# Side-chain replacements in a nanobody directed at a putative Se/S carrier protein-like domain

The starting design was a 122-residue nanobody against a putative Se/S carrier protein-like domain-containing protein from Syntrophotalea. All structures and changes in binding described here were computed, and none was measured experimentally.

Target sequence: MINDDELIALFNAPTRVLKAEKVLRKAGLPCRLIPAPREVAEGCALALRFNVSEQDAILAELHRQALQPRRTYRKQDGYFHLIPLKQDP

Starting nanobody: QVQLQESGGGLVQAGGSLRLSCAASGNISLVFIMGWYRQAPGKEREFVASISYYGSTDYADSVKGRFTISRDNAKNTVYLQMNSLKPEDTAVYYCAVMAILRGSVDEVYRYWGQGTQVTVSS

Structure prediction before any mutation:
Amino acid sequence: MINDDELIALFNAPTRVLKAEKVLRKAGLPCRLIPAPREVAEGCALALRFNVSEQDAILAELHRQALQPRRTYRKQDGYFHLIPLKQDP
Amino acid sequence: QVQLQESGGGLVQAGGSLRLSCAASGNISLVFIMGWYRQAPGKEREFVASISYYGSTDYADSVKGRFTISRDNAKNTVYLQMNSLKPEDTAVYYCAVMAILRGSVDEVYRYWGQGTQVTVSS
């Protein structure tokens, strides 16, 4: 279901997840609205799943639309790792 | 509060086709995801396919290219067109939806159908 090198974005409300999917599809950015994985759900019922190859474009578009996720995880080696927003250049 | 009515299961020969339907009714404001899971005897229930409100789809690898999911938002109904059926597709198929009820803002729940038997004979 969720493969290595895929990301899961979680949001504060189900309507924000739906709006995020809508704006990403309009921008031609592939993503899927899925039930939030139990390992990282933290009370969220829904999440967006997308491939790491689209990460920068998707996160930039969500930021532009004021739809920045509450948290984003990457699956690696069978585990979910939180993606920090601050990274060394 | 939410009822799921499945139909379309049955007995079919290998290589054949079936179309499953599932209609969601009740005090529903919005159905975010509709989908199908299946469970063969002695096995765990496994994901088959899902479709979001705006049409993004997901499929298990074992059914890609053979099954097609679609939905009619006006009827809150999801369909699974199953082609090129194999004996290993034999299972009880369960409809599942993730929905929010009228009067709720943030409470999305998952609801399950009763299941419909699909049997594929060789």

Residues are numbered sequentially along each chain, without an antibody numbering scheme. The nanobody lay across a helix and neighboring strands of the target. CDR1 and CDR3 covered a nonpolar surface that included target P14, L18, P35 and L46, while CDR2 met the charged target residues E21, R25, R32 and R49. Each trial altered the nanobody and was compared with the parent sequence, meaning the best design up to that point.

(1) Y54L/G55E changed CDR2, where Y54 rested against target L18 and K22 and made a backbone hydrogen bond to R25, which G55 only grazed. The modelled interaction was essentially unchanged, and the parent sequence was kept. L54 retained that bond and the K22 contact but exchanged target L18 for E21. E55 still only grazed R25, and binder S56 lost its hydrogen bond to E21. An aromatic ring at 54 appeared dispensable.

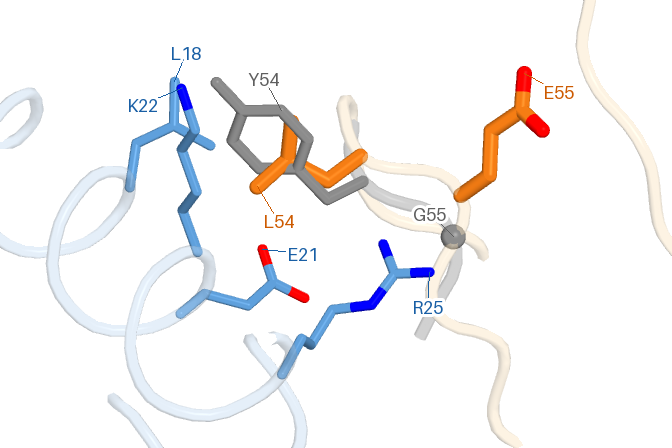
Y54L/G55E beside target L18, E21, K22 and R25, with old side chains in gray, new ones in orange and target residues in blue. Throughout, dashed lines are the polar contacts of just the one model drawn; the text follows the consensus of the predictions, so the two can differ.

(2) F32M/S56H replaced a CDR1 ring lying against target P14, L18 and L46, and a serine hydrogen-bonded to target E21 and the L33 backbone. By the model, this variant was far less likely to bind. It could not be placed reliably. Methionine may have covered the nonpolar patch poorly, or histidine may have crowded the serine's site.

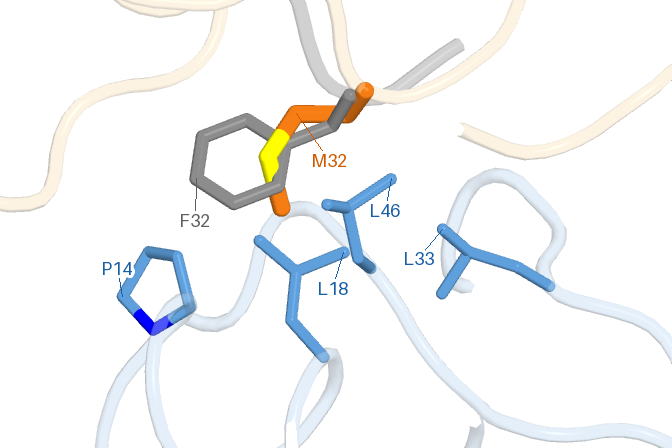
F32M with target P14, L18, L33 and L46.

(3) In Y53L/D58G, the original tyrosine brushed target L18, and the aspartate formed salt bridges with target R32 and R49. The modelled interaction became much weaker. No dependable arrangement emerged, plausibly because glycine offered the arginines no countercharge, although Y53L may have contributed.

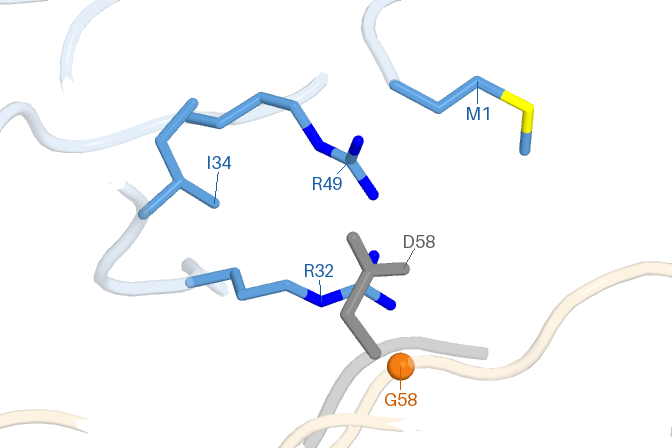
D58G with target M1, R32, I34 and R49.

(4) I33Y/S56Y put tyrosines in place of the hydrogen-bonding S56 and of I33, which sat against target L33, I34, P35 and L46. Predicted binding fell sharply, and the model found no trustworthy position for the nanobody. Either ring could have been too large so close to the target strand.

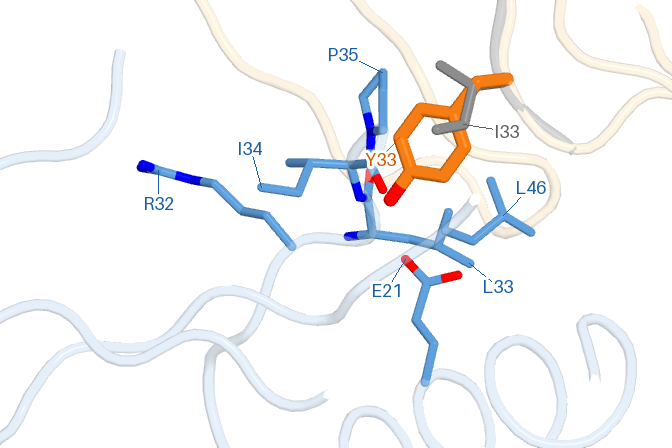
I33Y laid onto the parent's pose, with target E21, R32, L33, I34, P35 and L46.

(5) I33W/G55I changed the same strand-facing isoleucine and the glycine at the edge of target R25. The variant was much less likely to bind, by the model, and its orientation was uncertain. Tryptophan may have overfilled the site, or isoleucine may have strained a turn that glycine accommodated.

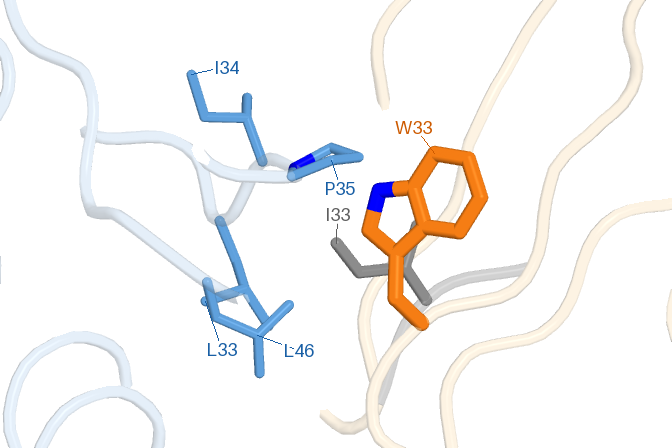
I33W with target L33, I34, P35 and L46.

(6) S56R/V105I paired a replacement of the serine bonded to target E21 with one in CDR3, where V105 scarcely reached target P14. The modelled interaction weakened greatly, leaving no reliable complex. Although arginine can pair with glutamate, its length and the nearby target R25 and R32 may have made it a poor fit.

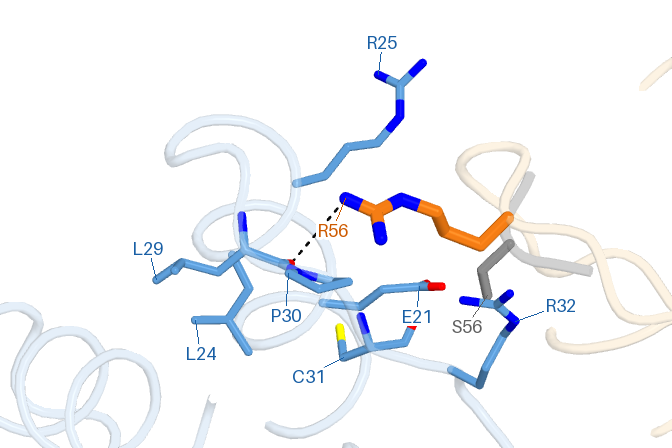
S56R with target E21, R25, C31 and R32.

(7) V105Y/R110T altered the marginal V105 and a CDR3 arginine that leaned on target P35. By the model, binding was about as likely as before, so the parent sequence stood. Neither new residue touched the target consistently, suggesting that the original contacts contributed little.

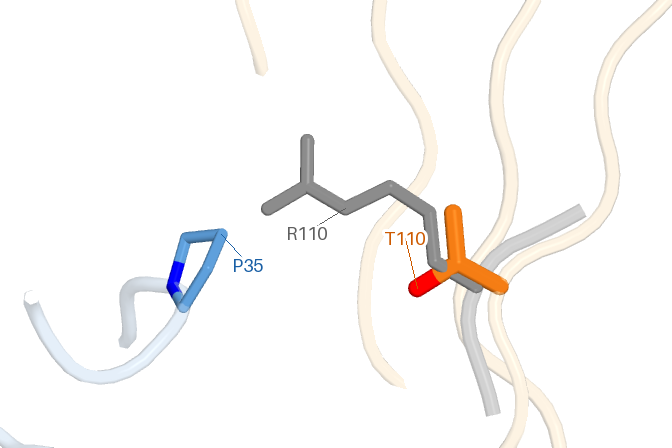
R110T with target P35.

(8) S52T/V108I added one carbon each to S52, hydrogen-bonded to target E21, and V108, which lay against target P14 and A45. A large drop in predicted binding followed, and the nanobody had no well-defined placement. At least one site may have lacked spare room, but the pair did not reveal which.

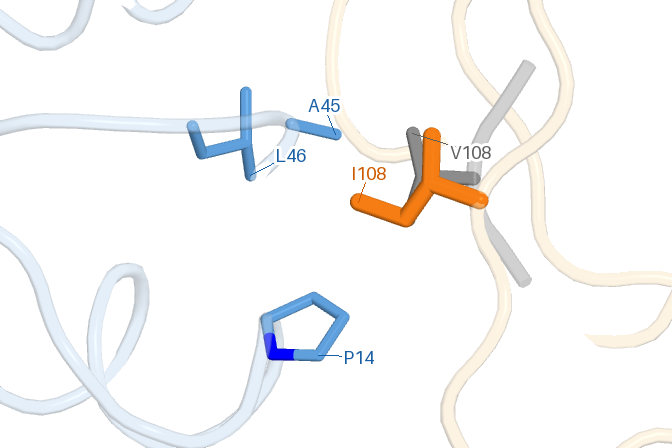
V108I with target P14, A45 and L46.

(9) Y54R/V105L replaced the tyrosine on target L18 and K22 and the valine near target P14. The model judged binding far less likely and gave no credible complex. Since position 105 had accepted tyrosine, the likelier cause was R54, which would bring positive charge toward target K22 and R25.

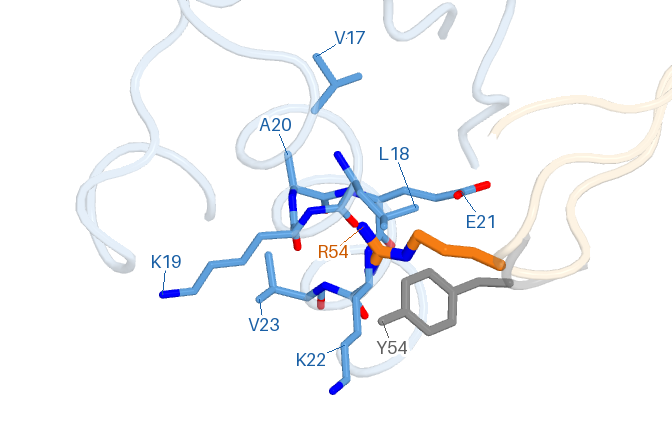
Y54R laid onto the parent's pose, with target L18, K19, E21 and K22.

(10) S52F/D58I substituted nonpolar residues for the partners of target E21 and of target R32 and R49. The modelled interaction was much weaker, with the docking unresolved. Neither side chain could supply the former polar bonds, which may have left target charges covered but unpaired.

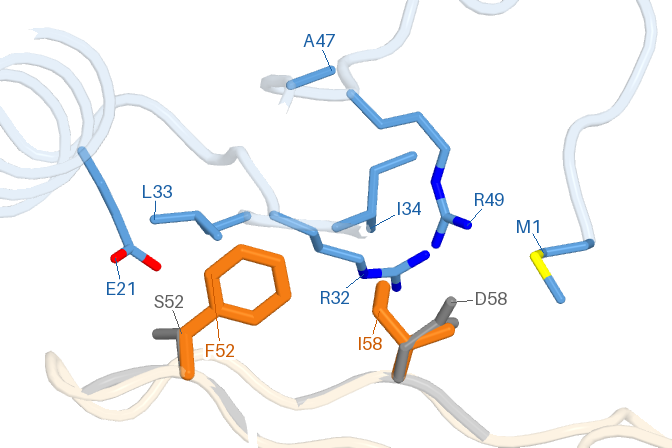
S52F/D58I laid onto the parent's pose, with target E21, R32, L33 and R49.

(11) F32L/R102P changed the ring on target P14, L18 and L46, along with a CDR3 arginine that had no consistent target contact. Binding became far less likely, by the model. No placement was convincing. Leucine may have lacked the ring's broad surface, or proline may have distorted CDR3.

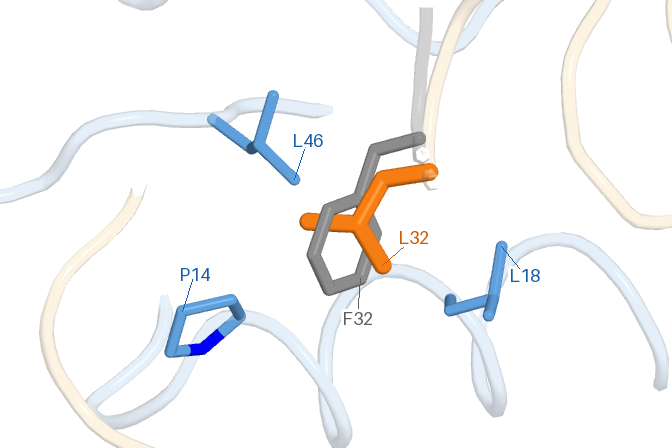
F32L with target P14, L18 and L46.

(12) Y54L/S56T revisited the tyrosine on the target helix and the serine bonded to target E21 and the L33 backbone. The modelled interaction got stronger, and the variant became the parent sequence. L54 contacted target L18, E21 and K22 and kept its backbone bond to R25. T56 gave up the L33 bond, but hydrogen-bonded to E21 and R25 and nestled against R32. Binder V108 also reached target L46. Threonine probably suited this site by retaining a hydroxyl while adding little bulk, though neither replacement was tested alone.

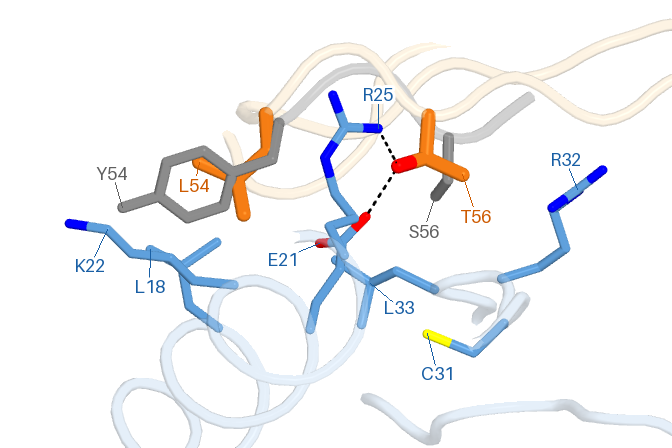
Y54L/S56T with target L18, E21, K22, R25, R32 and L33.

(13) I33L/T57S changed the isoleucine on target L33, I34, P35 and L46, and a threonine whose backbone hydrogen-bonded to target R32. By the model, this variant was more likely to bind, and it was carried forward as the parent sequence. Binder L33 kept its contacts except that with L46, and S57 preserved the backbone bond. These contacts did not explain the gain.

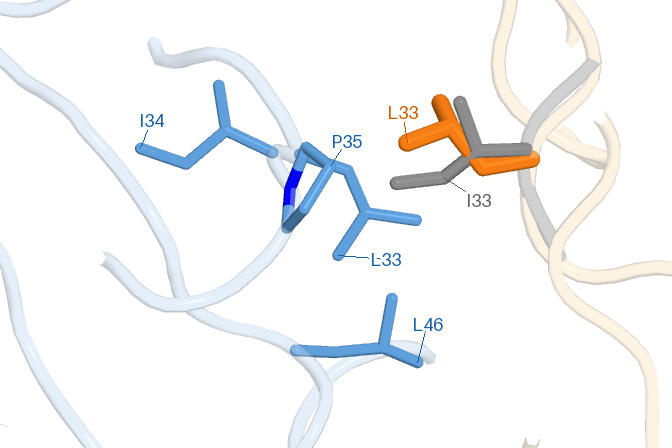
I33L with target L33, I34, P35 and L46.

(14) D58W/M98A replaced D58, now resting on target R32 and salt-bridged to R49, and the CDR3 methionine against target P35, A45 and L46. The modelled interaction weakened severely, and no reliable structure of the complex resulted. Losing the charge pair, opening a nonpolar cavity, or both could have been responsible.

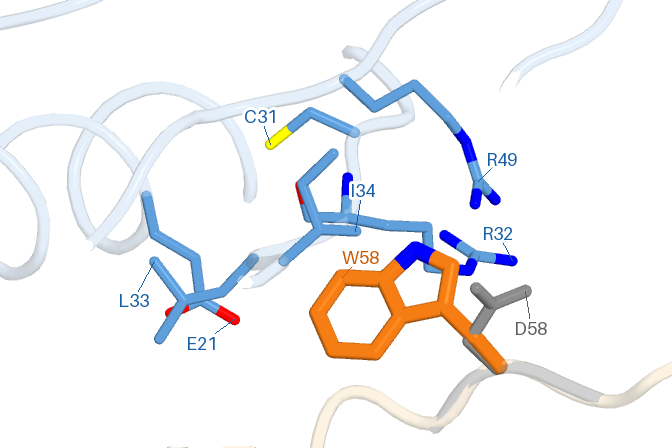
D58W laid onto the parent's pose, with target E21, R32, I34 and R49.

(15) F32Y/D58E added a hydroxyl to the ring on target P14, L18 and L46 and lengthened the acid beside target R32 and R49. The variant was less likely to bind, by the model, and was set aside. Both residues kept their partners, so the contacts offered no explanation. A hydroxyl in nonpolar surroundings or a more flexible acid might have carried a cost.

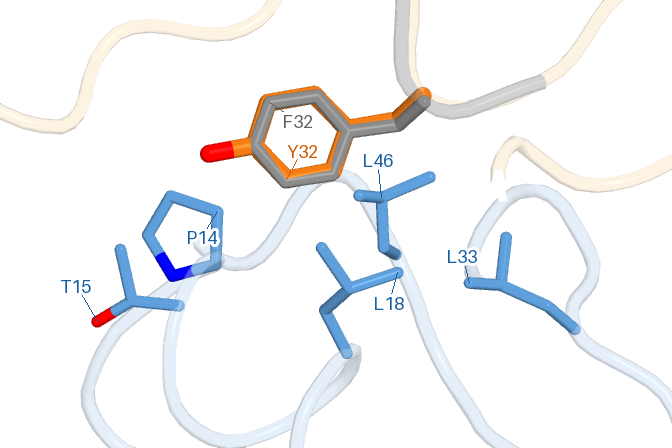
F32Y with target P14, T15, L18, L33 and L46.

(16) F32D/L54Y placed an acid at the same ring position and restored tyrosine where leucine touched target L18, E21 and K22. The modelled interaction became far weaker. D32 lost target P14, and Y54 lost E21. Elsewhere, binder Y53 left L18, I100 reached P14, and D106 shifted from P14 to A13. Because the starting design had accommodated Y54, the charge against target L18 and L46 was the more probable cause.

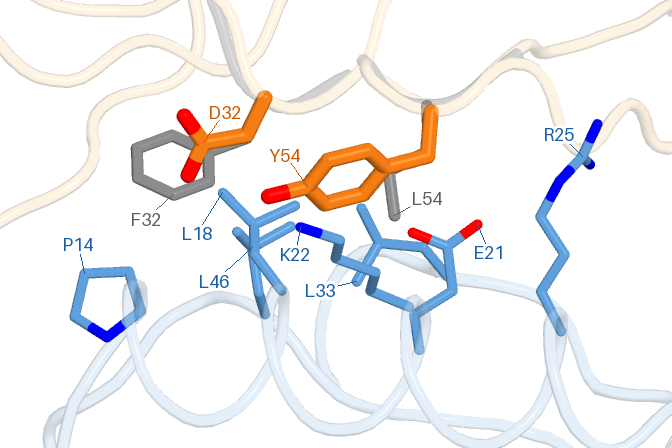
F32D/L54Y with target P14, L18, E21, K22, R25 and L46.

(17) L33G/S57F removed the side chain lying along target L33, I34 and P35 and enlarged the residue backbone-bonded to target R32. Predicted binding dropped steeply, and the model could not settle on an orientation. Glycine presumably left the strand uncovered, while phenylalanine may have disturbed CDR2.

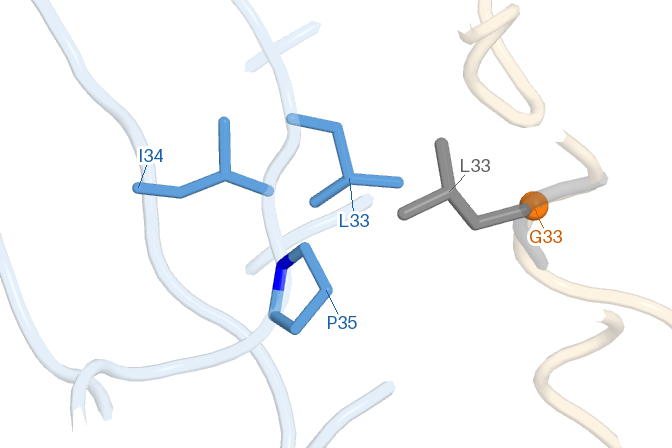
L33G laid onto the parent's pose, with target L33, I34 and P35.

The best design came from trial 13 and carried I33L/Y54L/S56T/T57S. Its interface was confidently modelled, and it was predicted to be far more likely to bind than the starting design.

Final nanobody: QVQLQESGGGLVQAGGSLRLSCAASGNISLVFLMGWYRQAPGKEREFVASISYLGTSDYADSVKGRFTISRDNAKNTVYLQMNSLKPEDTAVYYCAVMAILRGSVDEVYRYWGQGTQVTVSS

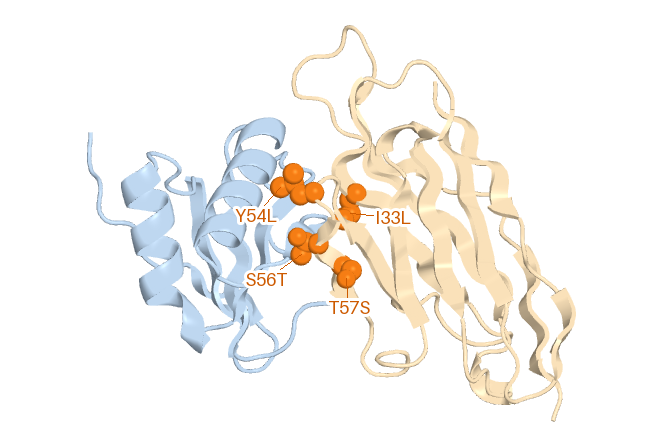
The final complex, with the target in pale blue, the nanobody in pale orange and side chains that differ from the start as orange spheres.

Because replacements came in pairs, the preferences at single positions remain inferences. Over the target's nonpolar surface, the predictions favored phenylalanine at binder position 32 against P14, L18 and L46, and a medium-sized aliphatic residue at 33 along the strand, with leucine in the best design. Binder M98 and V108 completed this cover around target A45 and L46, whereas positions 105 and 110 appeared to matter little.

In CDR2, the predictions favored small hydroxyl residues facing target E21 (serine at 52, threonine at 56), leucine at 54 against the helix, and aspartate at 58 beside target R32 and R49. A small residue at 57 preserved the backbone bond to R32. They disfavored variants with aromatic rings at 33, 52, 56 or 57, arginine at 54 or 56, drastic shortening at 33 or 98, or any tested departure from F32 or D58.